# A nanobody on the helices and strand of TAN1

The starting design was a nanobody that laid its CDR3 loop along a strand of the tRNA(Ser,Leu) C12 N-acetylase TAN1 from Xanthobacter, while CDR2 and the framework met a neighbouring helix. Every structure and binding effect described here was computed, not measured.

Target: MSSREPAAHRDGSSPVRPHHSSYRLAVAAEPATNLLLRLLEPFVIHDVLPGRIDCRTDADTLTVTIEFAAEEAVAVRLGQRLGVMVGVRRVDLATAEETAQMRAA

Starting nanobody, numbered sequentially: QVQLQESGGGLVQAGGSLRLSCAASGQTSSLKSVGWFRQAPGKEREFVALIILGSDSTYYADSVQGRFTISRDNAETTVYLQMNSLKPEDTAVYYCAAALRLRAFTRNGYPYWGQGTQVTVSS

Predicted starting complex, target first:
């Protein structure tokens, strides 16, 4: 029996596993040499492999954007963990869809 | 311009409850979320809870999870923080804040602030 929707209609909504969504964490922090490493520690703890990391240092600010897939509860936990780190000034969490809508506006 | 006014603070014994209110006025249509922060003497202002105004999704700091509840009424002019099972370490000035982003977990993500309300929990 092979009457599945493999080629024409891929929705990926199999009921077996929780659905992951794509998230973006935006971080502004003190420009310390160990800070990027410290930001990644919670990702290891929660077994989340970032798909993209962008890092930029301006004058007195380290700006890091981390894109990853996770369940919502895990993504929120990551954002909260980063938000309480010494040297972290700002942490915002958005989905990929929310980020795309902000750029289109 | 958005104005926020907190109320409901006070003195309470450990194990007790308080309910804080945050009234928002002015140009509130652009707001995406409302949060509560607190600042104990000598400490940094820290995130407590937030609610997304469209979906009513809520998020809490670990230290208050299960004890505090953020909500809003159907009129959408007031956001509440119900604080149960209060501990002496919850003693702080509590601030209401409003943001133009959905999930801001730090004070710098919030452009609008109230003046704060004192909560004191005695042992």
């Amino acid at each position: 029996m092979s009457s599945r929707e493999p080629a024409a209609h891929r929705d990926g909504s199999s009921p077996v596993r929780p659905h992951h969504s794509s998230y973006r964490l935006a971080v502004a922090a003190e420009p310390a040499t160990n800070l990027l490493l410290r930001l990644l520690e919670p990702f290891v703890i929660h077994d989340v492999l970032p798909g993209r990391i962008d890092c930029r240092t301006d004058a007195d600010t380290l700006t890091v954007t981390i894109e990853f897939a996770a369940e919502e509860a895990v993504a929120v936990r990551l954002g909260q963990r980063l938000g309480v780190m010494v040297g972290v000034r700002r942490v915002d969490l958005a989905t990929a869809e929310e980020t795309a809508q902000m750029r289109a506006a | 311009q958005v104005q926020l006014q907190e109320s409901g603070g006070g003195l309470v014994q450990a194990g007790g409850s308080l309910r804080l209110s945050c009234a928002a006025s002015g140009q509130t249509s652009s707001l995406k979320s409302v949060g509560w922060f607190r600042q104990a003497p000598g400490k940094e202002r820290e995130f407590v809870a937030l609610i997304i105004l469209g979906s009513d999704s809520t998020y809490y700091a670990d230290s208050v999870q299960g004890r505090f509840t953020i909500s809003r009424d159907n009129a959408e002019t007031t956001v509440y923080l119900q604080m149960n099972s209060l501990k002496p370490e919850d003693t702080a000035v509590y601030y209401c804040a409003a943001a133009l982003r959905l999930r801001a977990f730090t004070r710098n993500g919030y452009p609008y602030w109230g003046q704060g309300t004192q909560v004191t929990v005695s042992s």

The binder's Arg103 and Phe105 paired backbone to backbone with the target's Leu93 and Val91. On the helix, the binder's Tyr59, Tyr60 and Asp62 engaged the target's Glu72, Gln80 and Arg77, respectively. Each round tested swaps on the parent, the best design so far.

## The strand around Asp92 and the adjoining helix

Binding-wise, G109S was predicted to be impaired. The binder's CDR3 glycine had only grazed the target's Arg90 and Asp92; serine packed against the former and hydrogen-bonded to the latter. These added contacts did not explain the setback.

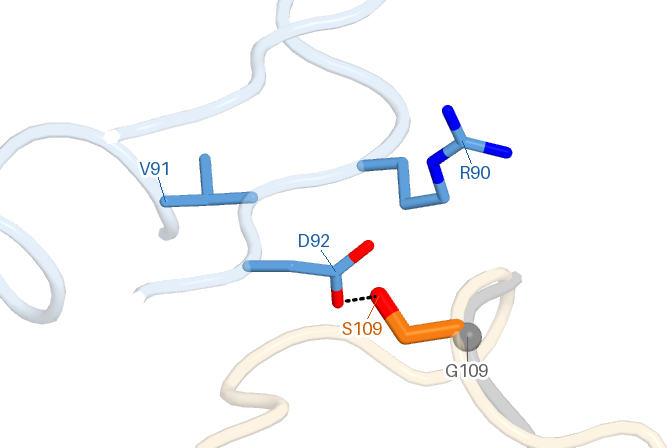
G109S beside the target's Arg90, Val91 and Asp92, with the old side chain gray, the new one orange and target residues blue. The close-ups each come from a single predicted structure, whose polar contacts are dashed; only those that persist from model to model count as bonds in the text.

Carrying Y59N and G109W, the modelled complex appeared far less stable than the parent. No reliable pose emerged. Shortening the tyrosine that met the target's Glu72 and Val76, or adding bulk beside its strand, could have been responsible.

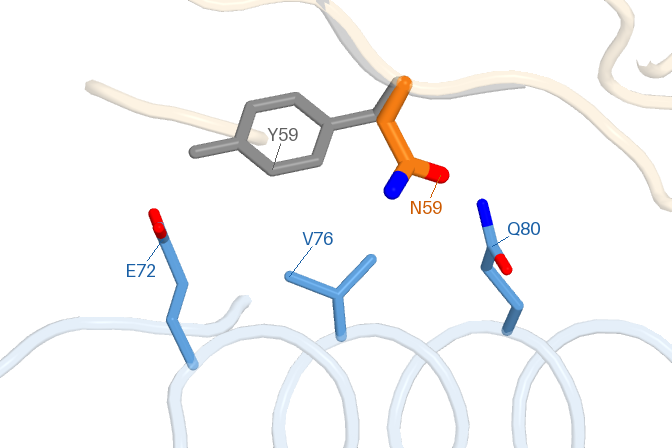
Y59N, laid onto the parent's pose, near the target's Glu72, Val76 and Gln80.

Incorporating R101S was predicted to boost affinity greatly, making this the new parent. The binder's arginine had formed a salt bridge with the target's Asp92 but lay near the target's positive Arg90. Serine hydrogen-bonded to Asp92 without that charge, suggesting that the repulsion had outweighed the bridge.

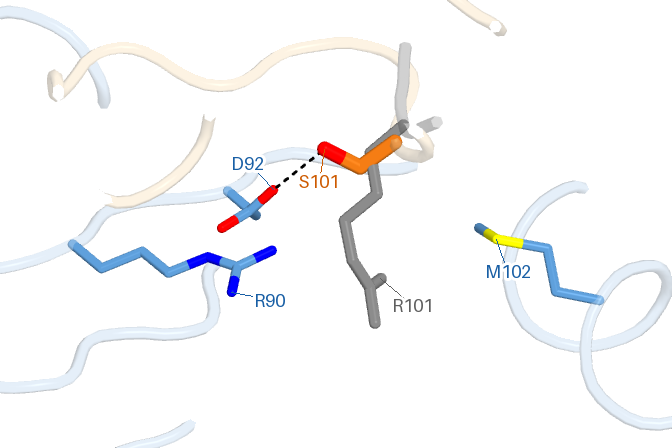
R101S near the target's Arg90, Asp92 and Met102.

Predicted binding was impaired by S101F. The ring rested on the target's Arg90, Asp92 and Met102 but gave up the hydrogen bond. This charged patch seemed to prefer a small, neutral, polar partner.

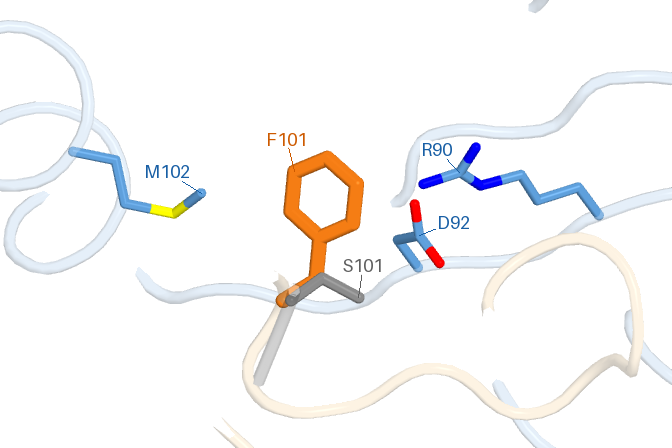
S101F near the target's Arg90, Asp92 and Met102.

## Glu72, Val76 and the CDR3 contacts

With Y59F and N108T, the computed complex looked much less stable. The binder's Phe59 still packed on the target's Glu72 and Val76 but lacked the hydroxyl that had bonded to Glu72. Its Thr108 kept asparagine's hydrogen bond to the target's Arg89 backbone. The hydroxyl was a plausible culprit, though neither swap was isolated.

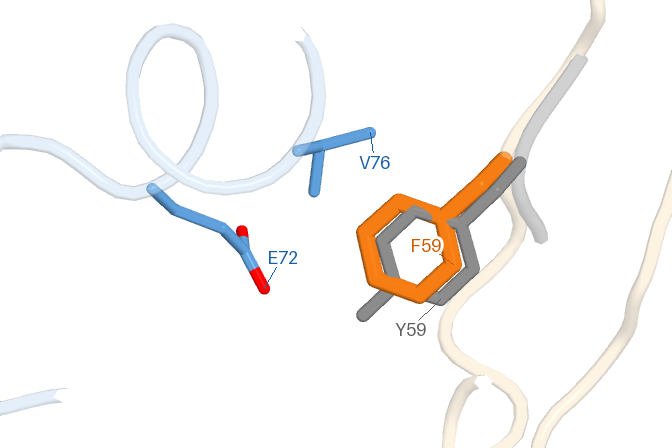
Y59F beside the target's Glu72 and Val76.

Incorporating N108L and G109L was expected to reduce affinity sharply. The variant had no dependable pose. Leucine could not reproduce the side-chain hydrogen bonding of the binder's Asn108, which had reached the target's Arg89 backbone, and replacing the glycine may have crowded the loop.

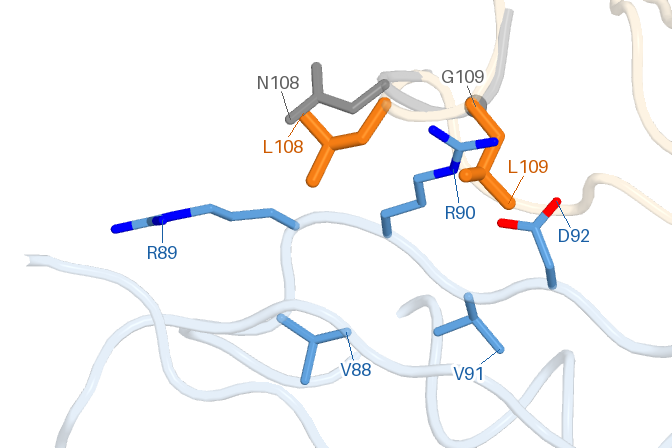
N108L and G109L, laid onto the parent's pose, along the target's Val88 to Asp92.

Binding-wise, the variant with Y59W and L102I was predicted to be severely impaired. Its placement was uncertain. The swaps enlarged the ring facing the target's Glu72 and moved the branch point of the side chain lying on its Glu98; their effects could not be separated.

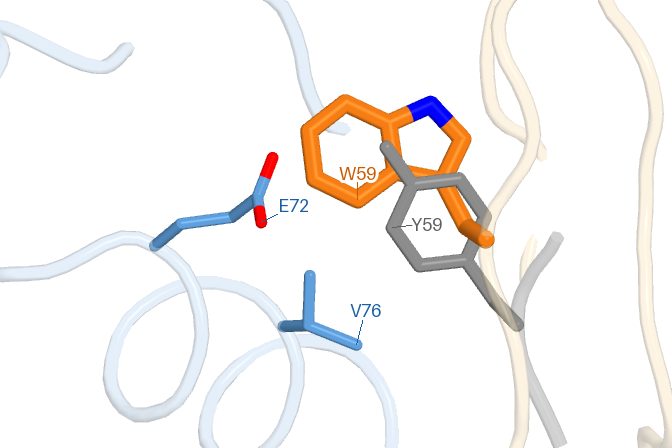
Y59W near the target's Glu72 and Val76.

Carrying L102T and F105E, the modelled complex appeared far less stable. Again no convincing pose was found. The binder's Phe105 had nestled among the target's Val76, Gly79, Gln80 and Leu93, a largely nonpolar site probably ill suited to a charge. Shortening the binder's Leu102 may also have cost packing.

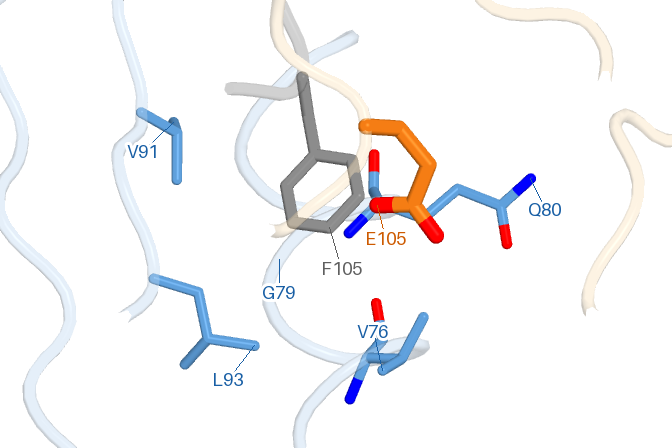
F105E among the target's Val76, Gly79, Gln80, Val91 and Leu93.

Y59M was predicted to reduce affinity greatly. Methionine kept contact with the target's Val76 but lost Glu72 altogether. The binder's Ser101 and Arg103 also lost hydrogen bonds to the target's Asp92 and Leu93 backbone, suggesting that tyrosine helped position the wider interface.

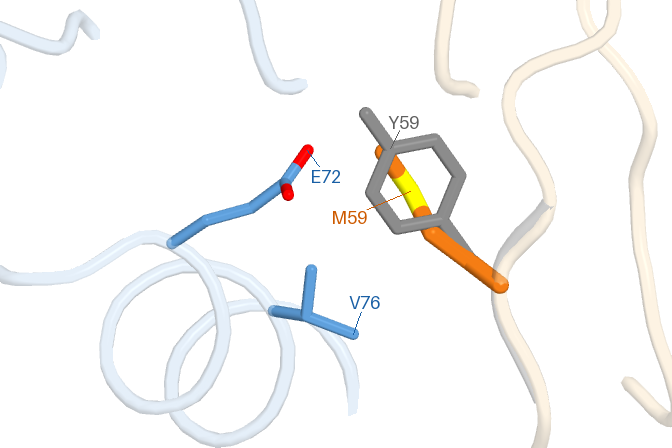
Y59M near the target's Glu72 and Val76, with the parent laid onto the new pose.

## The Glu98 helix and the strand beside it

Predicted binding improved with L102F, which was carried forward. The binder's leucine had packed on the target's Glu98; phenylalanine kept that contact and reached the target's Met102 too. The broader ring presumably covered more of this helix, with methionine a good nonpolar partner.

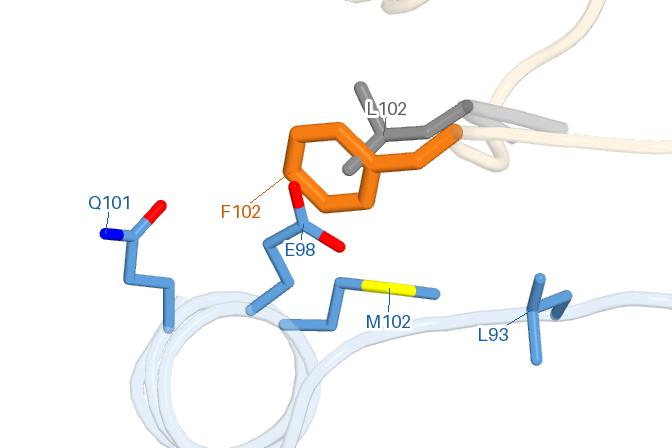
L102F near the target's Leu93, Glu98, Gln101 and Met102.

With R103Y, the computed complex appeared far less stable than the parent. Tyrosine retained the backbone pairing with the target's Leu93 and reached its Glu72 and Val76. However, arginine's salt bridge to the target's Glu98 and its additional hydrogen bond to the Leu93 backbone disappeared, as did contacts made by the binder's Tyr59, Phe102 and Thr106.

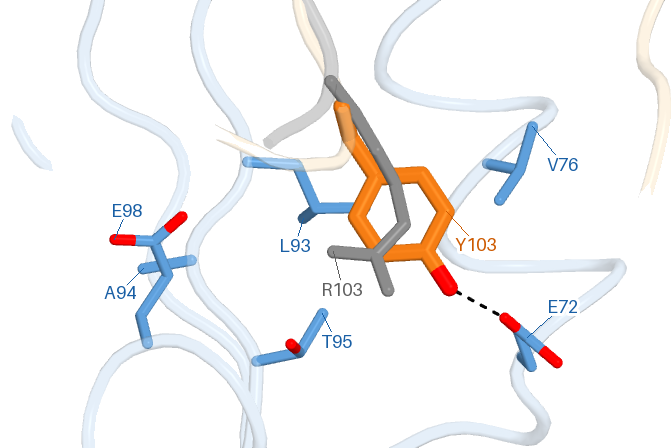
R103Y among the target's Glu72, Val76, Leu93 and Glu98.

Incorporating A104G and G109S was predicted to boost affinity, and the pair entered the parent. The binder's residue 104 only brushed the target's Val91 and Asp92, before and after. Its Ser109 hydrogen-bonded to Asp92 and the Val91 backbone, while its Thr106 lost a bond to the target's Arg89 backbone. Since G109S alone had hurt the starting design, its value apparently depended on context, perhaps flexibility from Gly104 or the intervening swaps.

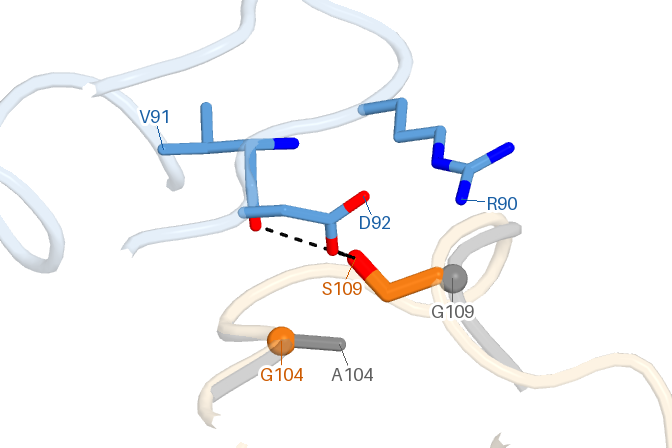
A104G and G109S beside the target's Arg90, Val91 and Asp92.

Binding-wise, R103L was predicted to be badly impaired. Leucine preserved the pairing and packing with the target's Leu93 but, like tyrosine, lost the salt bridge and extra hydrogen bond. The binder's Lys32 picked up the target's Glu98, apparently without compensating, and its Phe102 shifted from Glu98 to the target's Asp92.

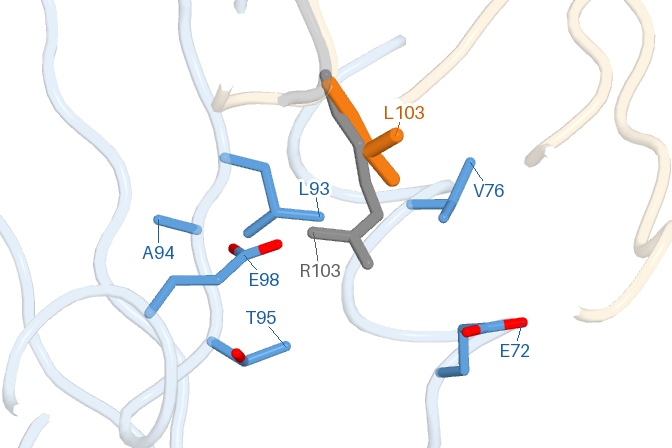
R103L among the target's Glu72, Val76, Leu93 and Glu98.

## The strand edge and the Val76 helix

Carrying S109I, the modelled complex looked much less stable. Isoleucine packed on the target's Arg90 and Val91 but surrendered both of serine's hydrogen bonds. Although the binder's Ser101 regained its bond to the target's Asp92, nonpolar contact seemed a poor substitute here.

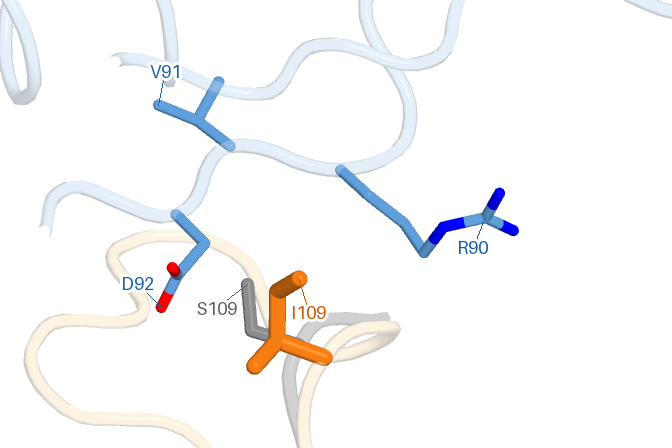
S109I beside the target's Arg90, Val91 and Asp92.

Y59I was expected to reduce affinity. Isoleucine touched the target's Val76, Arg77 and Gln80 but abandoned Glu72, and the binder's Phe102 lost its packing. New bonds from the binder's Ser55 to Glu72 and Lys32 to the target's Glu98 may have made this less costly than methionine.

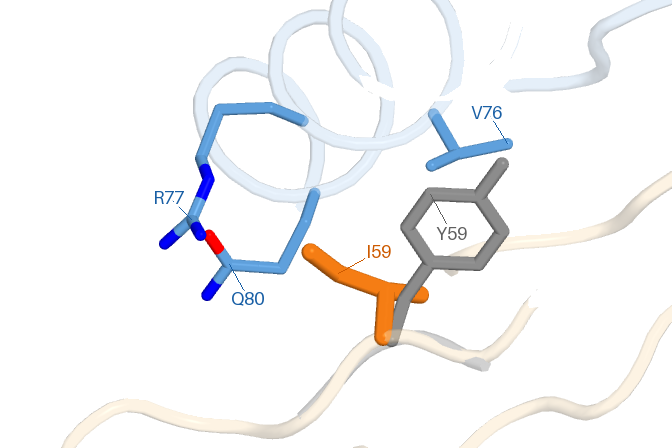
Y59I near the target's Val76, Arg77 and Gln80, with the parent laid onto the new pose.

Predicted binding was severely impaired by T106Y with N108W. No trustworthy pose resulted. The binder's Thr106 had fitted against the target's Gly83 and Arg89 to Val91, and both original residues had hydrogen-bonded to the strand's backbone. The two large rings together probably exceeded the available room.

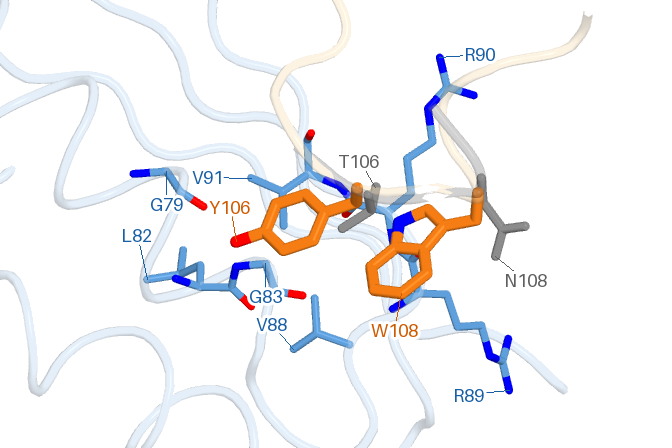
T106Y and N108W, laid onto the parent's pose, near the target's Gly83 and Val88 to Val91.

With S109N, the computed complex appeared less stable than the parent. Asparagine kept the bond to the target's Val91 backbone and packed on Arg90, but lost Asp92. The binder's residues 101 to 103 gained bonds to Asp92, while its Thr106 lost one to Val91. Serine's shorter reach seemed to fit better.

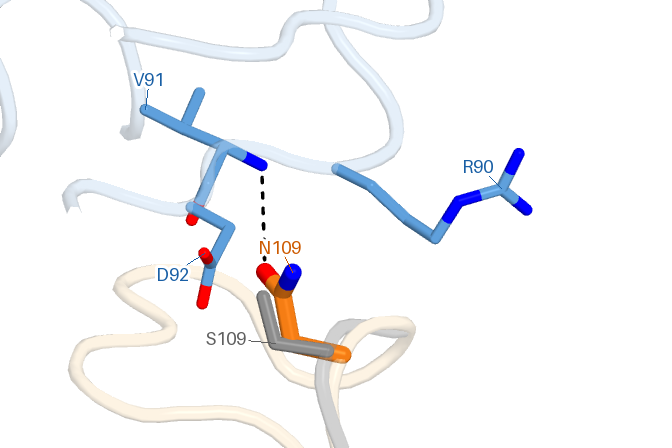
S109N beside the target's Arg90, Val91 and Asp92.

## The assembled interface

The best design combined R101S, L102F, A104G and G109S. It had a confidently modelled interface and was predicted to bind far better than the start.

Its sequence: QVQLQESGGGLVQAGGSLRLSCAASGQTSSLKSVGWFRQAPGKEREFVALIILGSDSTYYADSVQGRFTISRDNAETTVYLQMNSLKPEDTAVYYCAAALSFRGFTRNSYPYWGQGTQVTVSS

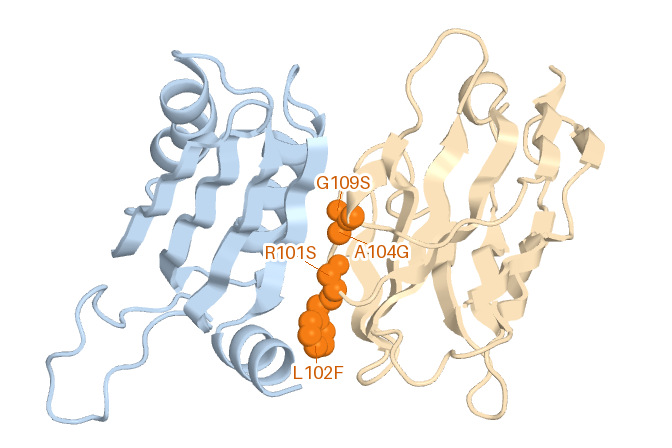
The final complex, with the target pale blue, the binder pale orange and side chains differing from the start as orange spheres.

The predictions favored a binder that paired with the target's strand while holding the helices on either side. In CDR3, Arg103 bridged to the target's Glu98, Phe102 covered the target's Glu98 and Met102, and Phe105 filled the site between the target's Val76 and Leu93. Compact polar residues at binder positions 106, 108 and 109 bonded to the strand's backbone, although the evidence for 105, 106 and 108 came only from paired swaps, and Ser109 paid off only alongside Gly104 in a later parent. Binder position 101 did best as serine, even though its bond to the target's Asp92 did not persist.

Outside CDR3, the predictions favored Tyr59, whose ring and hydroxyl together served the target's Val76 and Glu72; the framework contacts of Tyr60 and Asp62 remained but went untested. They argued against positive charge near the target's Arg90, bulk along the strand edge, and trading the polar bonds of the binder's Tyr59, Arg103 or Ser109 for nonpolar packing.